How does an antibody grip a helical surface crowded with charge? The target here, a DUF465 domain-containing protein from Pseudomonadota, mixes arginines, lysines and acidic residues with leucines and isoleucines. Covering such a patch strips water from its charged groups, and the binder must offer something in return.

The target sequence is: MRDKIDTECFREYAKLRELRINHRDLDDLIDRLSHDPLVDQLRIRRLKKRRLILKDMITRLESDIIPDLDA

The starting antibody Fv is: VH: QVQLPESGPRLVKPSETLSLTCSVSGESINNVFDYWTWIRQHPGKGLEWIGNIDLSGDTDYSPSLKTRLTISIDTSKNQFYLRLNSATAADTAVYYCARWQDQDYIIYRGVSVEYVWGQGTTVTVSS VL: DIVMTQSPLSLPVTPGEPASISCRSSQSLRDSRGDNGLDWYLQKPGQSPQLLIYLASNRASGVPDRFSGSGSGTYFTLKISRVEAEDVGVYYCMQNLQEPPTFGQGTKVEIK

Computed backbone of the complex, before any changes:
Amino acid sequence: MRDKIDTECFREYAKLRELRINHRDLDDLIDRLSHDPLVDQLRIRRLKKRRLILKDMITRLESDIIPDLDA
Amino acid sequence: QVQLPESGPRLVKPSETLSLTCSVSGESINNVFDYWTWIRQHPGKGLEWIGNIDLSGDTDYSPSLKTRLTISIDTSKNQFYLRLNSATAADTAVYYCARWQDQDYIIYRGVSVEYVWGQGTTVTVSS
Amino acid sequence: DIVMTQSPLSLPVTPGEPASISCRSSQSLRDSRGDNGLDWYLQKPGQSPQLLIYLASNRASGVPDRFSGSGSGTYFTLKISRVEAEDVGVYYCMQNLQEPPTFGQGTKVEIK
């Protein structure tokens, strides 16, 4: 029981770390592309939508693992 | 490793709907930088991109197919789908599902692009 | 649609020797950053296609360094520095700059 619970918790923290890294990297990419006047605005809009989805995924997983988080 | 088996009817009658399922195993459909893609290989004509869907549900369709084409995704089943209405003999092909990736993002992260293709399934449209 | 034209369509090779395949696009594949949206695939006999090269010159994960891509704009080359028996199959170039992505007709590489 305890080993099974610890394994699931570790996987959830590892996933959360991965999602946070992806969100930060996407945020940086959007910022760089937004300063390029030649970049297609439709592409930037799609990247921003992905950033919102990542944020929602992070928020849901934080709620499941880490109670009392400041949003 | 990631595997992408395709499944669905191998024989489709003209005017009927061609429907395929790609079942993703070895990873979850949970990465916003992946493009869940359908490609087909025609006898004697080579490869043709059909379309893709991302985790947000945004789709891109081949202009030649888009009036007949629906691609959808079900993350709870870890599957994505191809539906091509009004099939004709020209739709006879080997159909592949694939996980492609946003190349700009992957290169920004400094890692290699990893595309994964399914084994392919032959669909014949014949009267 | 961007038309991709490969040459040659058939390429008999001797193991240990170099090989070269060219791909021409009907429009420039250069994007606003100067990157070229050109990928190379190998389809070995009985297998699905596998990505070799992306953005004209970057090797995909696990691809041996005997494979190299070069070119810009409308003309691109895939080179195999020393062909091995396992390199047989059909090679495709694909543009990934504009929708729809489009493929060349393929180059069949086989041992003499």

All structures here are generated by modelling, and their effects on binding are predicted rather than measured. Numbering runs sequentially along each chain. Each step mutates the best design so far, called the reference.

In the first step, do heavy-chain N30D, Q101E and Y108L amount to a predicted gain or loss in binding? A gain, and all three are carried forward. In CDR-H1, heavy-chain Asn30 only grazes the target's Lys15 and Met57, whereas aspartate forms a salt bridge with the first and rests against the second. In CDR-H3, heavy-chain Tyr108 lies across the target's Asp25, Asp28, Leu29 and Arg32, and the smaller leucine keeps just the last two. Heavy-chain position 101 has no lasting contact either way. The new charge pair is a plausible cause, but no mutation is tested alone.

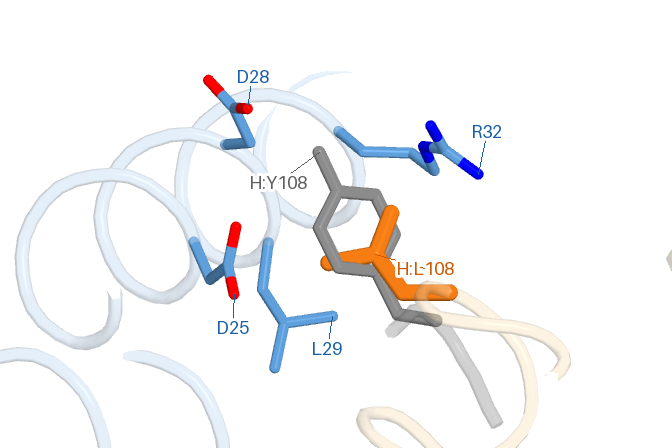
Heavy-chain Y108L beside the target's Asp25, Asp28, Leu29 and Arg32, with the old side chain gray, the new one orange and target residues blue. The close-ups each come from a single predicted structure, whose polar contacts are dashed; the description keeps to bonds found in a majority of the models.

With heavy-chain D30N and D104R, is the binder predicted to be tighter or looser than the reference? Far looser, so the reference stays. The variant has no reliable modelled pose, leaving only the old contacts to reason from. Heavy-chain Asp30 pairs with the target's Lys15, and heavy-chain Asp104 in CDR-H3 with its Arg43. Neutralizing one acid and reversing the other's charge probably costs both salt bridges.

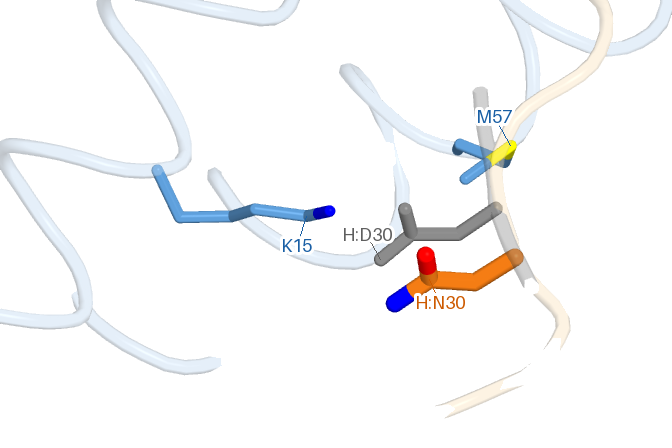
Heavy-chain D30N with the target's Lys15 and Met57.

Could you check whether heavy-chain D54T and T59K, both in CDR-H2, make a better predicted binder? They make a poorer one and are dropped. Heavy-chain Asp54 lies against the target's Arg50 and pairs with its charge, while neutral threonine hardly reaches it. Heavy-chain position 59 only skims the target's Arg46 before and after. The lost salt bridge is the likelier cause, though adding a lysine near so many arginines may contribute.

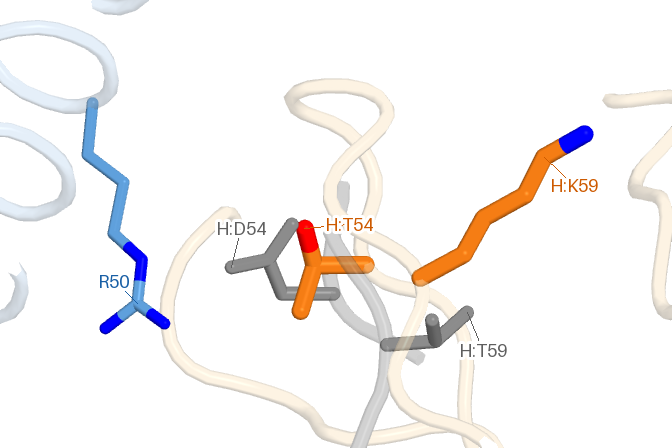
Heavy-chain D54T and T59K, with the target's Arg50.

Are heavy-chain S112P and Y115A likely to strengthen binding? Yes, the prediction improves, and this variant becomes the reference. Neither CDR-H3 position holds a steady contact with the target, before or after, so contacts do not explain the gain. Proline restricts the backbone and might help shape the loop, but that is conjecture.

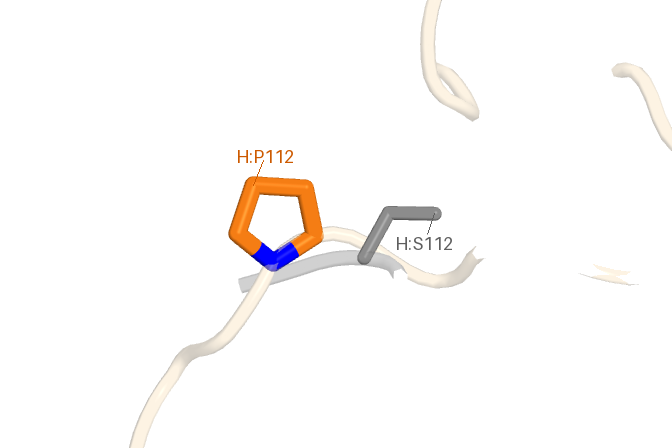
Heavy-chain S112P, with no target residue near enough to draw.

Would ordering heavy-chain R109K with light-chain S32Q get you a better predicted binder? No, a much worse one, and neither mutation is kept. Light-chain Ser32 in CDR-L1 hydrogen bonds to Asp36 in a target loop, and the longer glutamine merely brushes that residue. Heavy-chain position 109 has no stable contact in either model. Elsewhere, heavy-chain Phe33 loses its packing on the target's Asp25, as does heavy-chain Asp54 on Arg50. These small shifts only partly account for so large a drop.

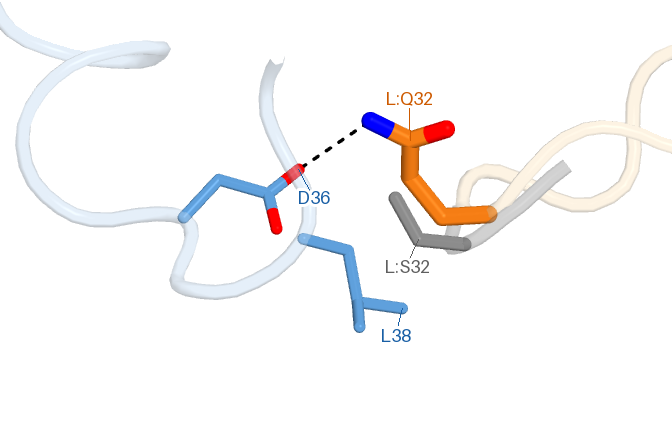
Light-chain S32Q with the target's Asp36 and Leu38.

Are heavy-chain D30E and F33N predicted to improve on the reference? No, they are a setback and are left behind. Glutamate keeps the charge at heavy-chain position 30 yet loses the salt bridge to the target's Lys15, suggesting that length matters too. Heavy-chain Phe33, also in CDR-H1, lies over the target's Asn22, Asp25 and Leu26, while asparagine offers only a hydrogen bond to Asn22. That bond probably repays little of the lost packing, though either mutation could be responsible.

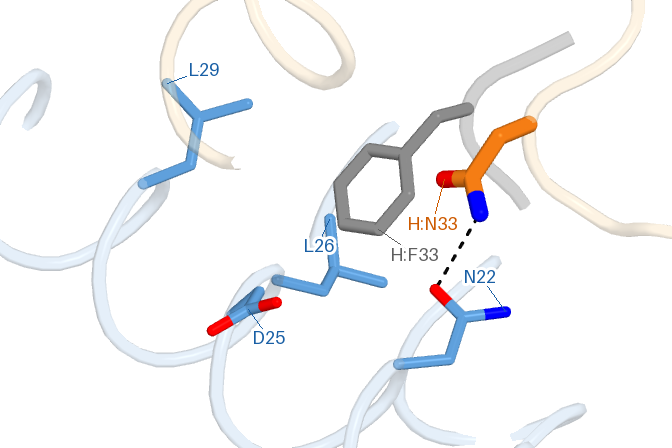
Heavy-chain F33N with the target's Asn22, Asp25, Leu26 and Leu29.

Does heavy-chain L55V count as a gain or a loss in predicted binding? A gain, and valine joins the reference. Leucine at this CDR-H2 position touches the target's Ile53, whereas valine settles against Arg50. Heavy-chain Asp30 also no longer sits near the like charge of the target's Glu18. An arginine has a hydrocarbon stem as well as a charged tip, and a compact nonpolar neighbor may suit it.

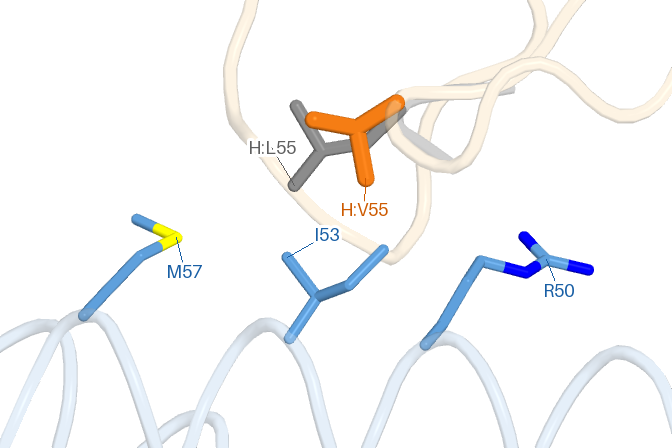
Heavy-chain L55V with the target's Arg50, Ile53 and Met57.

Is the heavy-chain L108F variant expected to bind more tightly or more loosely? More loosely, so leucine remains. In the current reference, heavy-chain Leu108 covers the target's Asp28, Leu29 and Arg32. The ring gives up Leu29 for Asp25, and heavy-chain Val55 loses touch with the target's Arg50. Trading a greasy neighbor for a carboxylate is probably a poor bargain for a side chain that cannot donate a conventional hydrogen bond.

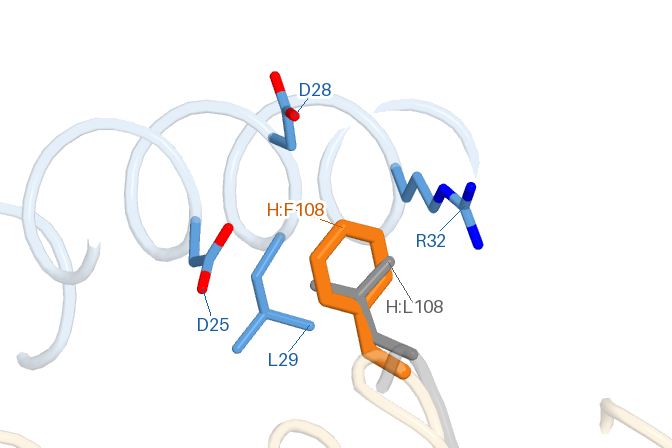
Heavy-chain L108F with the target's Asp25, Asp28, Leu29 and Arg32.

Suppose a colleague asks you about heavy-chain Y105F with light-chain E99V: is that the better binder? No, it is predicted to be poorer, and the reference holds. Heavy-chain Tyr105 in CDR-H3 both leans on the target's Asp25 and hydrogen bonds to it. Phenylalanine keeps the ring against the acid without the bonding hydroxyl, which may be unfavorable. Light-chain position 99 in CDR-L3 has no persistent contact, but an indirect effect remains possible.

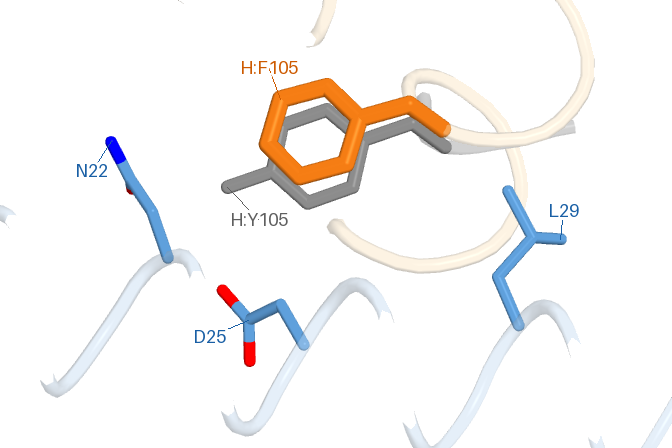
Heavy-chain Y105F with the target's Asn22, Asp25 and Leu29.

Should heavy-chain Y105I and L108Q be expected to strengthen binding? Yes, and both enter the reference. Isoleucine scarcely meets the target's Asp25, so the tyrosine's hydrogen bond appears dispensable in this setting. Glutamine gives up leucine's packing on the target's Asp28 and Leu29, but stays against Arg32 and hydrogen bonds to it and to the backbone of Asp25. Heavy-chain Arg109 also gains a hydrogen bond to the target's Asn22. An amide can both donate and accept, which plausibly suits this polar patch, although the credit belongs to the pair of mutations.

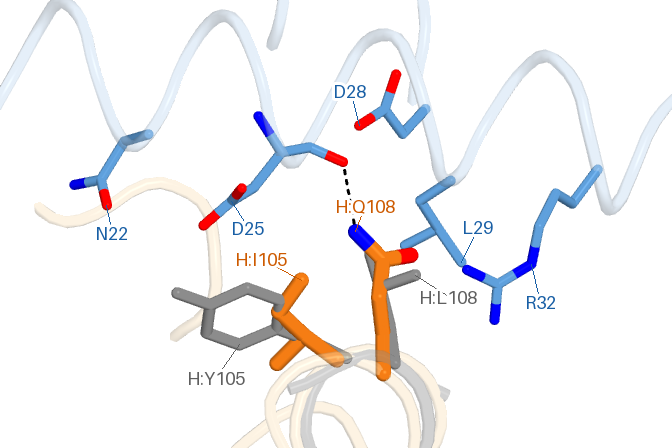
Heavy-chain L108Q and Y105I with the target's Asn22, Asp25, Asp28, Leu29 and Arg32.

If you ordered heavy-chain F33Y, D54W and D60E, should you expect a better binder? No, a far worse one, so all three are set aside. Modelling finds no trustworthy placement for this variant. In the reference, heavy-chain Phe33 covers the target's Leu26 and its neighbors, while heavy-chain Asp54 and Asp60 pair with the target's Arg50 and Arg46. Every replacement is larger, and tryptophan also removes a charge, so crowding and a lost salt bridge are both suspects.

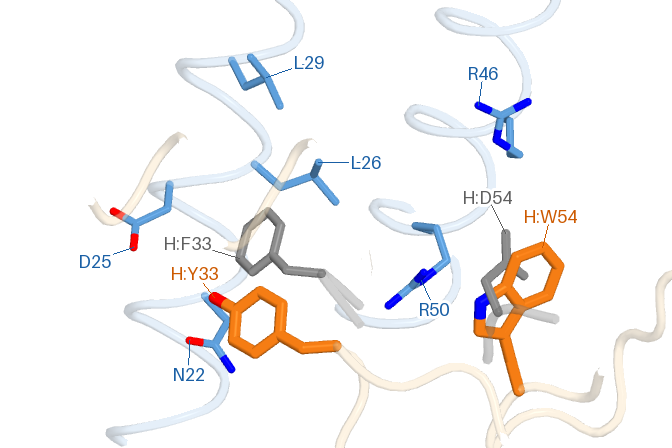
Heavy-chain F33Y and D54W with the target's Asn22, Asp25, Leu26, Leu29, Arg46 and Arg50.

Is heavy-chain D104R, on its own, a predicted improvement? No, it is a large move backward and is discarded. The aspartate touches the target's Leu29 and forms a salt bridge with Arg43. Arginine keeps Leu29 and reaches Leu47, but forfeits the bridge and brings positive charge close to the target's Arg50. Heavy-chain Tyr35 and Asp102 lose their bonds to Arg43 as well. Extra packing apparently cannot offset a disrupted charge network, and this mutation may explain much of the second step's result.

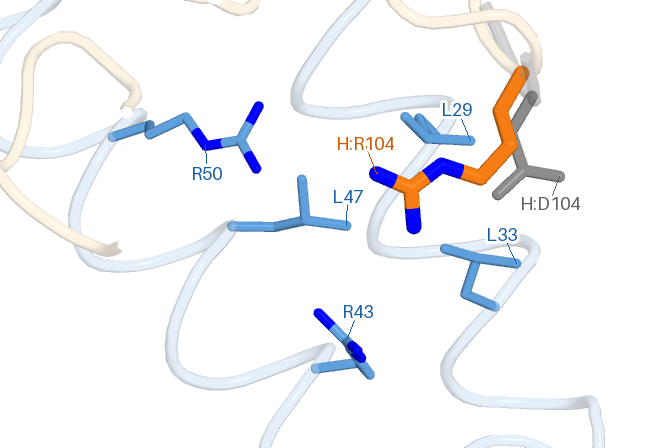
Heavy-chain D104R with the target's Leu29, Leu33, Arg43, Leu47 and Arg50.

Would you call heavy-chain D30Y with T59W a predicted gain or loss? A large loss, and the reference is unchanged. At heavy-chain position 30, tyrosine lies on the target's Ile53 and Met57 but abandons the salt bridge to Lys15. Heavy-chain position 59 bonds to the target's Arg46 through its backbone, which tryptophan preserves. The missing charge pair may matter, as may packing lost by heavy-chain Val32, Phe33 and Gln108.

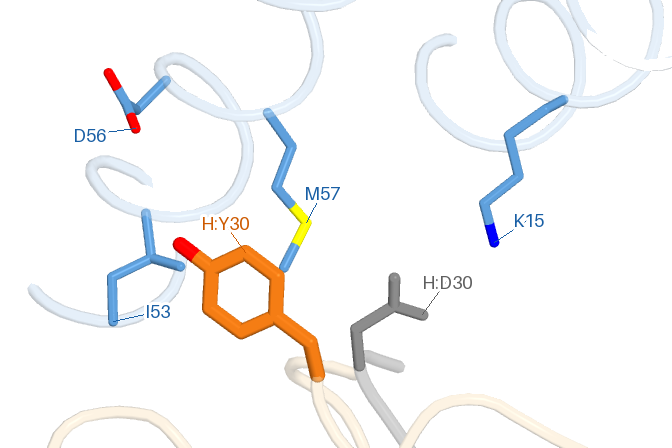
Heavy-chain D30Y with the target's Lys15, Ile53, Asp56 and Met57.

Do heavy-chain D30E, F33Y and T59N tighten or loosen predicted binding? They loosen it greatly, and none is retained. Glutamate again misses the target's Lys15. Tyrosine keeps phenylalanine's contact with the target's Asn22 and bonds to its backbone, but no longer covers Asp25 or Leu26. Asparagine preserves the backbone bond to the target's Arg46. The two CDR-H1 mutations thus look most responsible, though neither is isolated.

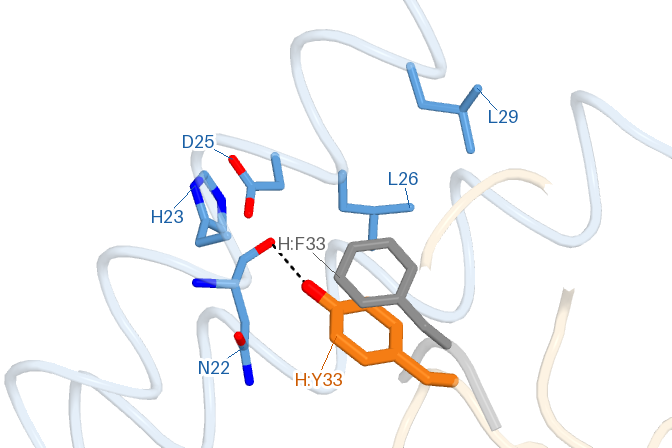
Heavy-chain F33Y with the target's Asn22, His23, Asp25, Leu26 and Leu29.

Can you tell whether heavy-chain F33H gives a better predicted binder? It gives a far poorer one, so phenylalanine stays. No dependable pose emerges, and histidine's contacts are unknown. Its ring is smaller and more polar than the one that covers the target's Asn22, Asp25 and Leu26. Together with the asparagine and tyrosine variants, this suggests a preference for a wholly nonpolar ring here.

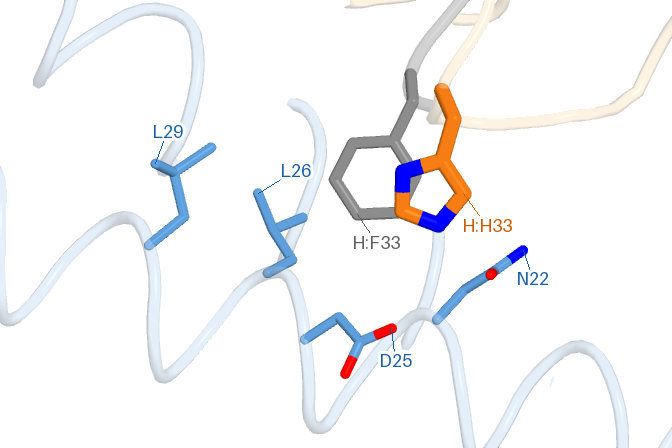
Heavy-chain F33H, laid onto the reference's pose, with the target's Asn22, Asp25, Leu26 and Leu29.

Are heavy-chain S28Q, Y35E and V55R likely to make binding stronger? No, they are predicted to weaken it sharply and are not adopted. In CDR-H1, heavy-chain Tyr35 hydrogen bonds to the target's Arg43 and Arg50 and lies against the latter, whereas glutamate offers only a salt bridge to Arg50. Arginine loses valine's packing on that same residue, and glutamine loses serine's faint touch on the target's Lys15. A new salt bridge is not enough in this combination, perhaps because Arg50 also needs nonpolar cover.

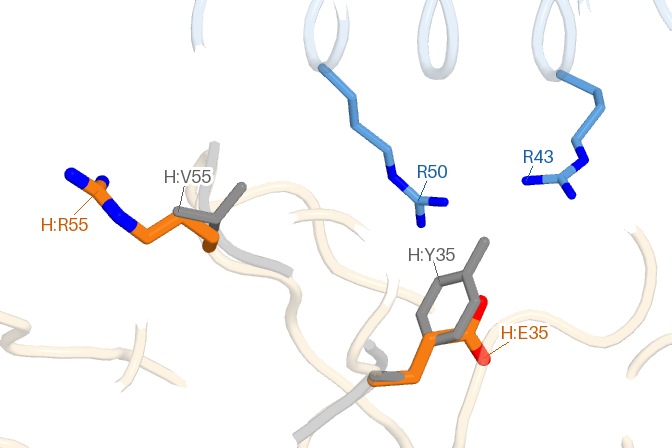
Heavy-chain Y35E and V55R with the target's Arg43 and Arg50.

The best design overall comes from the tenth step and carries heavy-chain N30D, L55V, Q101E, Y105I, Y108Q, S112P and Y115A. It is predicted to bind far better than the start, with a confidently modelled interface.

Its sequence is: VH: QVQLPESGPRLVKPSETLSLTCSVSGESIDNVFDYWTWIRQHPGKGLEWIGNIDVSGDTDYSPSLKTRLTISIDTSKNQFYLRLNSATAADTAVYYCARWEDQDIIIQRGVPVEAVWGQGTTVTVSS VL: DIVMTQSPLSLPVTPGEPASISCRSSQSLRDSRGDNGLDWYLQKPGQSPQLLIYLASNRASGVPDRFSGSGSGTYFTLKISRVEAEDVGVYYCMQNLQEPPTFGQGTKVEIK

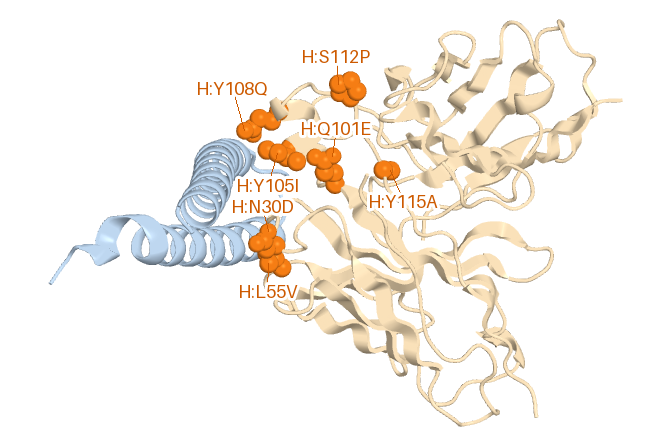
The final complex, with the target pale blue, the binder pale orange and side chains that differ from the start as orange spheres.

So what does this target want? The predictions favor short acids facing its positive charges: heavy-chain Asp30 at the target's Lys15, Asp54 at Arg50, and Asp104 at Arg43. Heavy-chain Asp58, Asp60 and Asp102 add bridges to the target's Lys49, Arg46 and Arg43, though their separate worth is untested. The predictions also favor close packing, with heavy-chain Phe33 over the target's Leu26, and heavy-chain Val32, Tyr35 and Val55 around its Arg50. Near the target's Asp25 and Arg32, they favor heavy-chain Gln108 together with Ile105, while heavy-chain Arg109 pairs with Asp25 and small light-chain Ser32 meets the target's loop.

The clearest things to avoid, each predicted to hurt on its own, are arginine at heavy-chain 104, histidine at heavy-chain 33 and phenylalanine at heavy-chain 108. Combined mutations also caution against lengthening or neutralizing the aspartates at heavy-chain 30 and 54, and against any polar substitute for heavy-chain Phe33.